# Tuning a minibinder against a clostridial DUF5615 protein

The surface covered by the binder spanned a helical stretch and neighboring strands of a DUF5615 domain-containing protein from Clostridia. It combined a hydrophobic patch with many arginines and lysines. The binder was a 74-residue helical protein. All structures and binding effects were computed from models, not measured.

Target sequence: MNFVADESVDRDIVIAIRSSGHMVTYVAEMEPGITDEVVLNLANKLQAVLITSDKDFGEIVFRQGRVAAGVVLVRLMALSQETKARLVAGELNKHLDELRGAFSVITRNRLRIRKMR

Starting binder sequence: MSEEEYLELLDRAFNDLEQIAEELGIPESDVEEVKRKIVERGIMGEFQRHSFAFMLGEDDSDQEFLDYVERILQ

Predicted structure:
């Protein structure tokens, strides 16, 4: 599956998703100054699920539905980077078919999924 | 905001409401009334903020959303 991770996503999470056999375009590996608008356009051009840890960016995308392939908002607090990476990669792999075309939120206790139309 | 843009956002808000209502057991008659109130009162943005808060899954999020629906239905 194709993912785009914005600069808010920890590198260890990106590494874990790639190690699971997925393609991840990681904005932090690109040139500086890439705007949210460019990130959104990139995700749609690649037909990729957007991953972000930025709550405010996530809320804008939730309301506007601007990423057709889906969005995963990561809200993991007070966990080691290793634990966050395992949890995120595990949830993505368990629910791949459900994530397409959905807005999903990963917290410590649950995955919430809402299908966009 | 254009009318077309407003209607697209409204359709998304209604889709969110339908899915949350199914999860929480909110009756279809109440869902339809909430949709009417969203339009009548111009509260789509407020409703979207509550829907997003529900998605974040914080403590009491189910009850907080149900309480909000009750306030709309008053």
């Amino acid at each position: 599956m194709n993912f785009v991770a914005d600069e808010s996503v920890d590198r260890d999470i990106v590494i874990a998703i790639r190690s699971s056999g997925h393609m991840v375009t990681y904005v932090a590996e690109m040139e500086p100054g890439i705007t949210d608008e460019v990130v959104l356009n990139l995700a749609n051009k690649l037909q990729a699920v957007l991953i972000t840890s930025d709550k405010d960016f996530g809320e804008i995308v939730f309301r506007q539905g601007r990423v057709a392939a889906g969005v995963v908002l990561v809200r993991l607090m007070a966990l080691s980077q290793e634990t966050k990476a395992r949890l995120v990669a595990g949830e993505l792999n368990k629910h791949l078919d459900e994530l397409r075309g959905a807005f999903s939120v990963i917290t410590r206790n649950r995955l919430r999924i809402r299908k966009m139309r | 905001m254009s009318e077309e843009e407003y209607l697209e956002l409204l359709d998304r808000a209604f889709n969110d409401l339908e899915q949350i209502a199914e999860e929480l057991g909110i009756p279809e008659s109440d869902v339809e009334e909430v949709k009417r109130k969203i339009v009548e009162r111009g509260i789509m943005g407020e409703f979207q903020r509550h829907s997003f808060a529900f998605m974040l899954g914080e403590d009491d999020s189910d009850q907080e959303f149900l309480d909000y629906v009750e306030r709309i239905l008053q």

Each trial modified the best design so far and was compared with it. All changes were in the binder.

## Trial 1: L9F/R12H/S51G

The L9F/R12H/S51G variant was expected to bind less tightly than the starting design. In helix 1, Arg12 had hydrogen-bonded to the backbone of target Gln64, which the shorter histidine only grazed. Phe9 preserved leucine's packing there, while Gly51 in helix 3 nearly lost target Phe62. Either loss may have mattered.

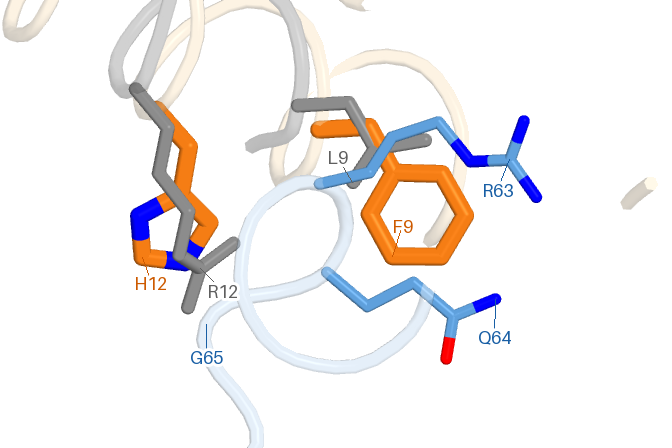
R12H and L9F, with old side chains gray and new ones orange, beside target Arg63, Gln64 and Gly65 in blue. In every panel, a dashed line is a polar contact in that particular model; only those that persist from model to model count as bonds in the text.

## Trial 2: R49H/E64A/R71E

Predicted affinity following R49H/E64A/R71E was higher, and these changes were kept. In helix 3, His49 hydrogen-bonded to target Glu59, which arginine had hardly touched, and the binder's Gly45 backbone bonded to target Arg63. Histidine may suit this basic neighborhood better, although the two helix 4 changes, lacking steady target contacts, could have contributed indirectly.

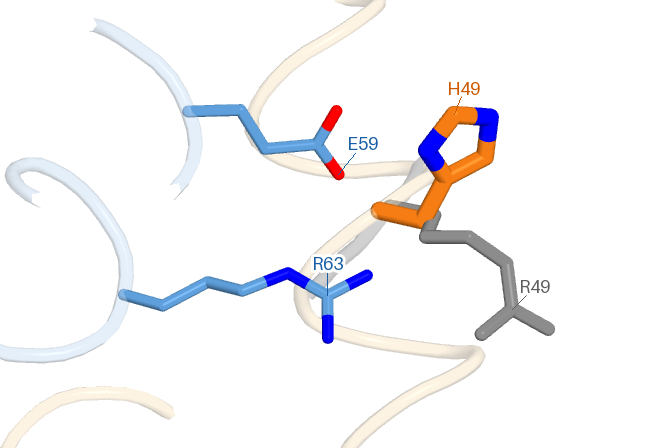
R49H with target Glu59 and Arg63.

## Trial 3: D11W/N15Q/H49Y

With D11W/N15Q/H49Y, the modelled binder held the target less firmly. Trp11 replaced a salt bridge to target Arg117 with packing. Gln15 lost the hydrogen bond to the target's Lys115 backbone, and Tyr49 lost the one to Glu59, suggesting that these polar contacts depended on side-chain length.

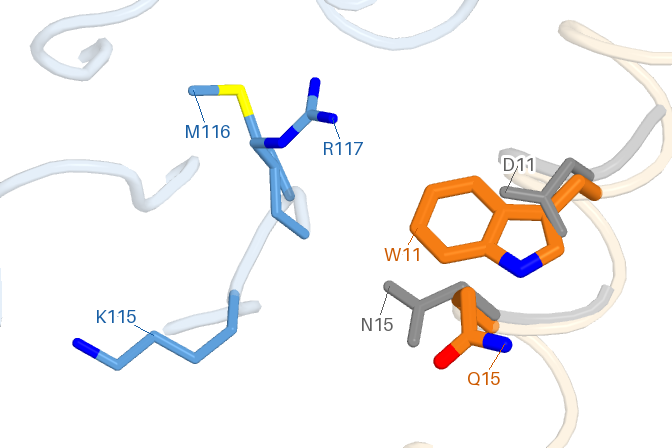
N15Q and D11W beside target Lys115, Met116 and Arg117.

## Trial 4: E18D/K37R/A53E/E70K

E18D/K37R/A53E/E70K was a predicted improvement and was carried forward. In helix 3, Ala53 had lacked a steady partner, whereas glutamate formed a salt bridge with target Lys55. This charge pairing seemed the likeliest cause, since the other three positions made no steady target contact, but it was not tested alone.

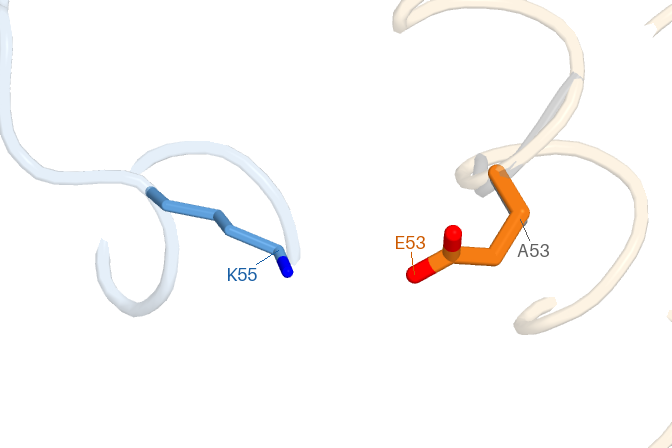
A53E with target Lys55.

## Trial 5: E23I/H49K/M55W

E23I/H49K/M55W was computed to be unfavorable for binding. The binder's flexible Met55 had nestled into the hydrophobic patch, where the bulkier tryptophan kept target Phe62 but lost Phe103 and Val105. Ile23 also gave up a salt bridge to target Arg114, and Lys49 the hydrogen bond to target Glu59.

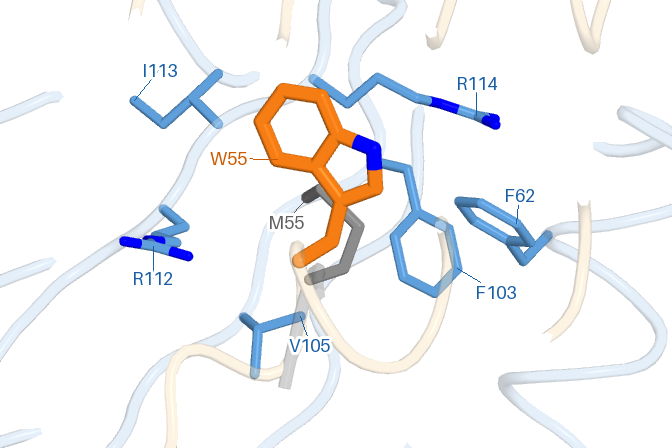
M55W among target Phe62, Phe103, Val105 and Arg114.

## Trial 6: L9M/E23W/G45N

The L9M/E23W/G45N variant was expected to bind about as well as the best design so far, and was not kept. Trp23 traded the salt bridge to target Arg114 for packing against Ile113, perhaps an even exchange. Asn45 still hydrogen-bonded to target Arg63, and Met9 remained peripheral.

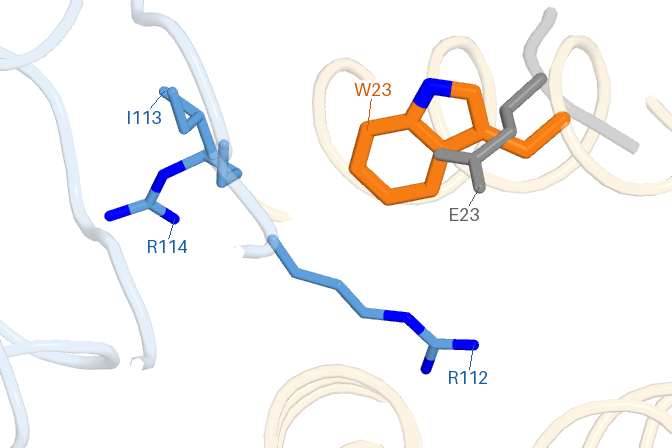
E23W beside target Arg112, Ile113 and Arg114.

## Trial 7: N15D/R41N/H49R/S51T

Predicted affinity following N15D/R41N/H49R/S51T was far lower. Arg49 dropped histidine's hydrogen bond and placed positive charge near target Arg63, probably causing repulsion. Asp15 rested against target Arg117 instead of bonding to the Lys115 backbone. Thr51 retained its packing, but the binder's Glu53 lost its salt bridge.

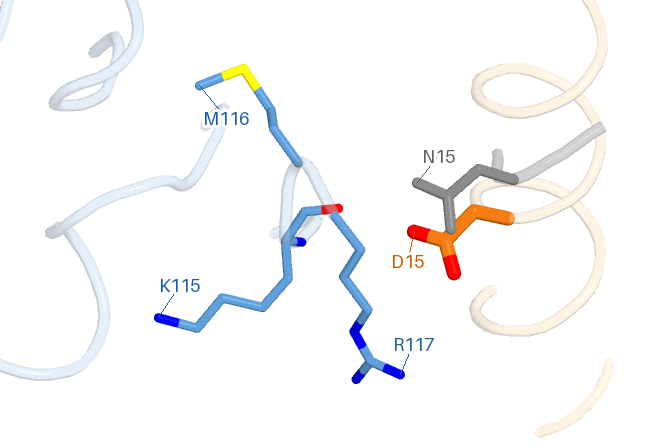
N15D with target Lys115, Met116 and Arg117.

## Trial 8: L9V/E23R/S51A

With L9V/E23R/S51A, the binder was predicted to hold the target less firmly. Reversing the charge at position 23 removed the salt bridge to target Arg114 and set arginine near target Arg112. That repulsion was a plausible cause, as Ala51 still packed against target Phe62 and Val9 stayed marginal.

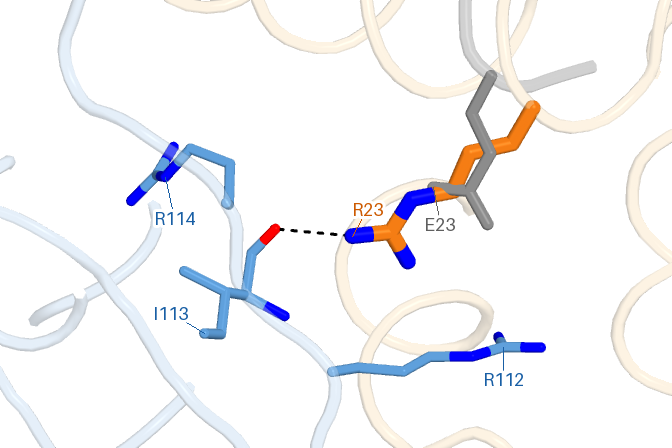
E23R beside target Arg112, Ile113 and Arg114.

## Trial 9: R12F/F52P/M55V

R12F/F52P/M55V was a large predicted setback. The binder could not be placed reliably, so its new contacts were unknown. Phe52 and Met55 had covered the hydrophobic patch, and Arg12 had bonded to the target backbone. Proline, which lacks a backbone amide hydrogen, may also have disrupted helix 3.

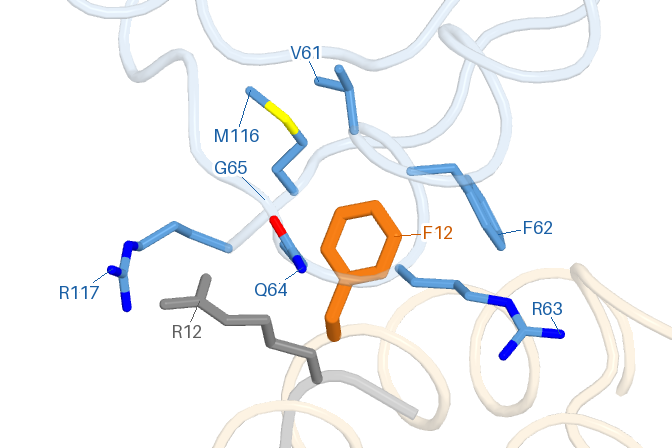
R12F, laid onto the earlier design's pose, near target Arg63, Gln64 and Gly65.

## Trial 10: Q48M/E53T/D62A

Q48M/E53T/D62A was unfavorable for predicted binding. Met48 packed against target Phe62 and Arg63 but lacked glutamine's hydrogen bond to the Arg63 backbone. Thr53 and, in helix 4, Ala62 lost salt bridges to target Lys55 and Arg112, respectively. The added packing apparently could not replace these polar links.

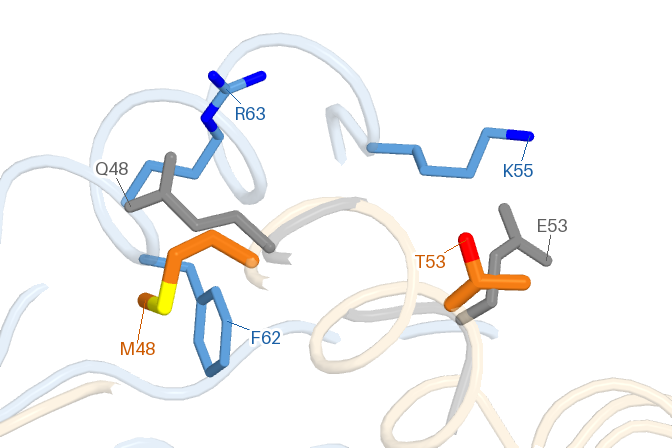
Q48M and E53T with target Lys55, Phe62 and Arg63.

## Trial 11: H49E/M55Y/L56S

The H49E/M55Y/L56S variant was expected to bind far less tightly. Tyr55 hydrogen-bonded to the target strand but lost target Phe103 and Ile113. Ser56 exchanged packing against target Lys55 for a backbone bond to Arg75, and Glu49 lost target Glu59. The binder shifted, suggesting a poorer fit despite the new bonds.

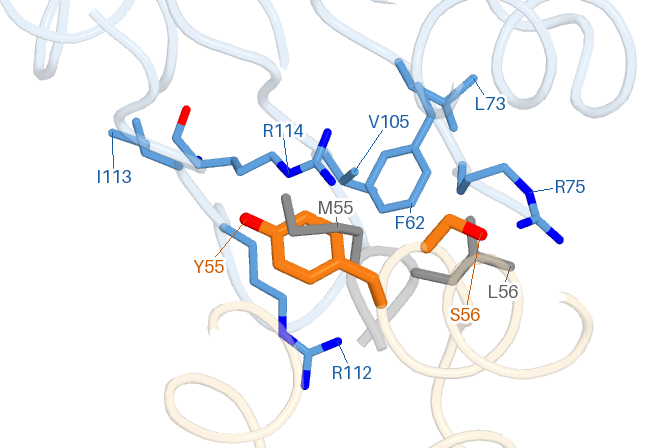
M55Y and L56S among target Phe62, Arg75, Val105 and Arg112.

## Trial 12: N15S/F52L/G57V

Computed affinity following N15S/F52L/G57V was much lower. Leu52 kept target Glu59 and Phe62 but no longer reached Lys55, Gly58, Leu73 or Phe103, suggesting that hydrophobicity without the broad ring was insufficient. Ser15 also lost the bond to target Lys115, while Val57, in a loop, only brushed the target.

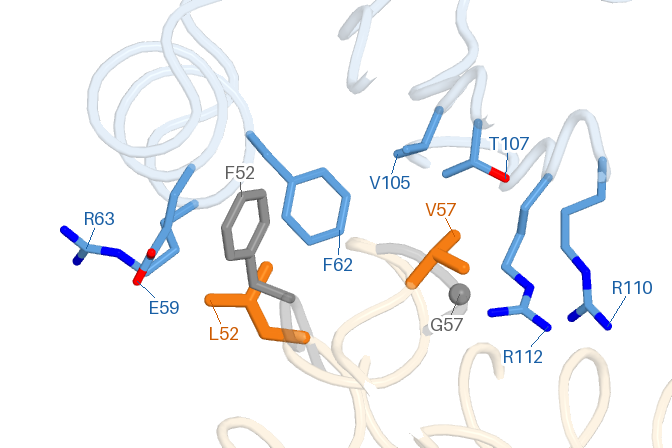
F52L and G57V with target Glu59, Phe62 and Arg112.

## Trial 13: R12A/F52R/F54M

With R12A/F52R/F54M, the modelled binder held the target far less firmly. Arg52 formed a salt bridge with target Asp56 but abandoned the hydrophobic patch, presumably a poor home for a charge. The binder moved, Ala12 made no steady contact, and Met54 lost the backbone bond to target Arg112.

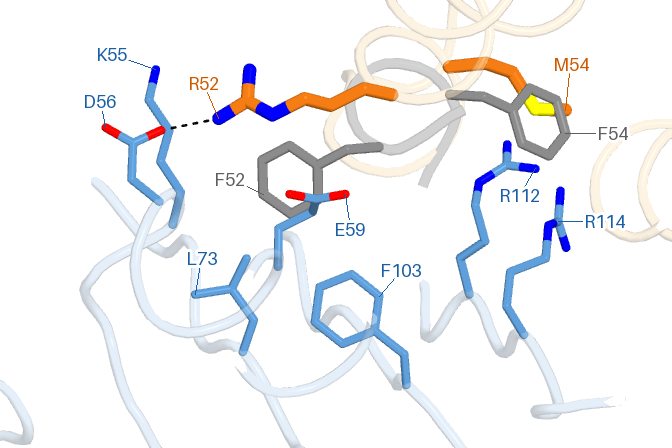
F52R and F54M with target Asp56, Glu59, Phe103 and Arg112.

## Trial 14: D16N/E23K/F52A/G57S

D16N/E23K/F52A/G57S was predicted to be a major setback. No dependable binding arrangement emerged, leaving only the old contacts as clues. Alanine probably left the space of the binder's Phe52 ring unfilled, while Asn16 and Lys23 made helix 1 less acidic opposite a basic surface.

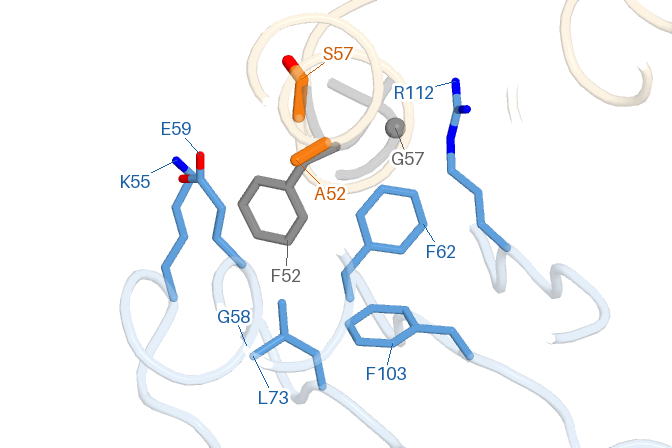
F52A and G57S with target Phe62, Leu73, Phe103 and Arg112.

## Trial 15: L7E/A13V/S51A

L7E/A13V/S51A was favorable for predicted binding and was kept. Ala51 packed against target Phe62 as serine had, and Glu7 and Val13 made no steady target contact. The binder's Arg12 gained a bond to the target's Arg63 backbone but left Gly65. These contacts did not clearly explain the gain; alanine's preference for helices may have helped.

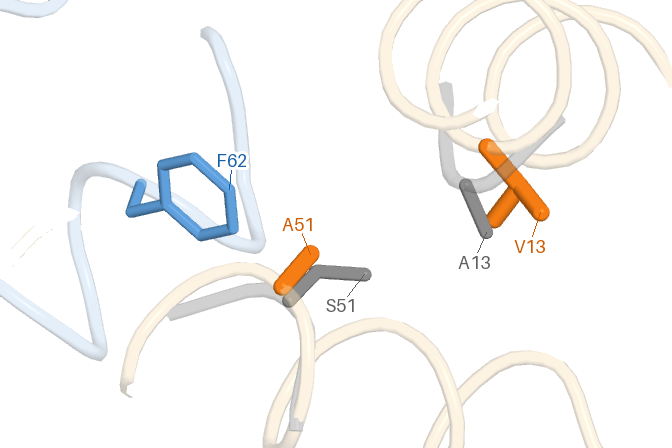
S51A and A13V with target Phe62.

## Trial 16: Q19E/I20F/E23K/F54H

The Q19E/I20F/E23K/F54H variant was expected to bind much less tightly. Helix 1 seemed to lose its grip on the basic strand: Glu19 lost the bond to the target's Lys115 backbone, Phe20 the packing against target Arg114, and Lys23 the salt bridges to target Arg112 and Arg114. His54 retained only its backbone bond.

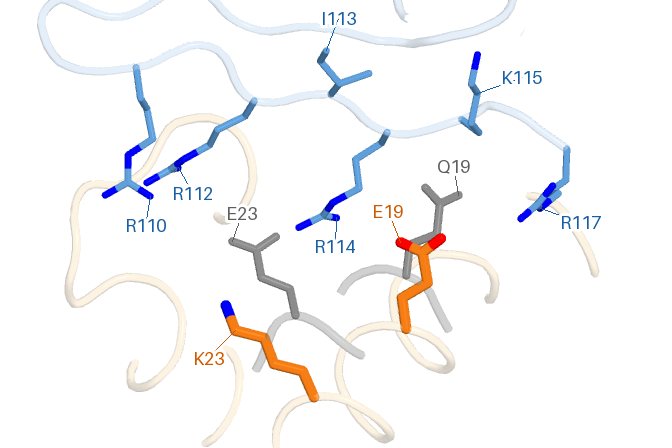
Q19E and E23K beside target Arg112, Arg114 and Lys115.

## Trial 17: F52Y/F54V/E58A

Predicted affinity following F52Y/F54V/E58A was far lower. Tyr52 kept most of phenylalanine's packing and added hydrogen bonds to the target backbone. Val54 stopped packing against target Arg112, and Ala58 lost a faint contact with target Arg75. Burying a hydroxyl or removing the Phe54 ring may have been costly, but the contacts did not fully explain so large a drop.

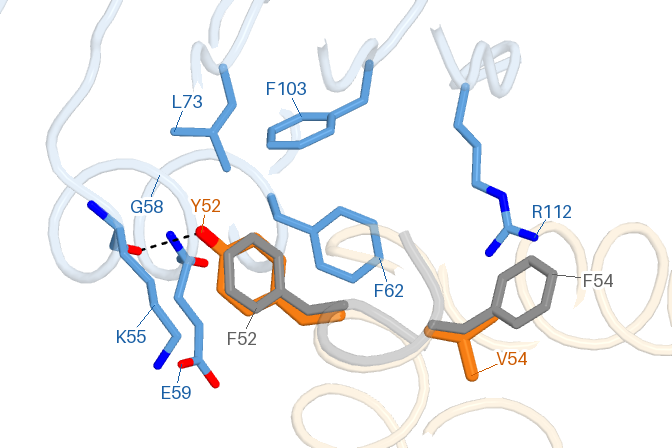
F52Y and F54V among target Lys55, Glu59, Phe62 and Arg112.

## What the predictions favored

The best design came from trial 15 and combined R49H/E64A/R71E, E18D/K37R/A53E/E70K and L7E/A13V/S51A. It was predicted to bind far better than the start, through a confidently modelled interface.

Final binder sequence: MSEEEYEELLDRVFNDLDQIAEELGIPESDVEEVKRRIVERGIMGEFQHHAFEFMLGEDDSDQAFLDYVKEILQ

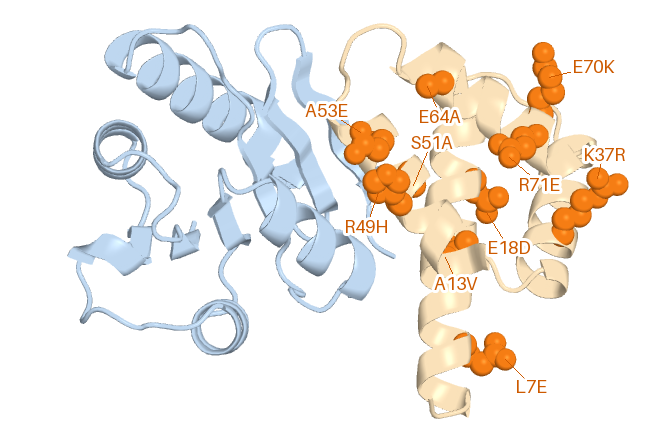
The final complex, with the target pale blue, the binder pale orange and side chains differing from the start as orange spheres.

Because changes came in groups, preferences at single positions remained inferences. The predictions favored a hydrophobic center on binder helix 3: Phe52 and Met55 over target Phe62 and Phe103, a small alanine or serine at position 51, and Phe54 against target Arg112.

Around that center, they favored hydrogen bonds from binder Arg12, Asn15, Gln19 and Gln48 to the target backbone, and from His49 to target Glu59. Acidic side chains at binder positions 23, 53 and 62 complemented the target's arginines and lysine, although a variant with Trp23 was tolerated. The changes to avoid were positive charge at binder positions 23 or 49, and replacement of Phe52 or Met55, even by similar residues.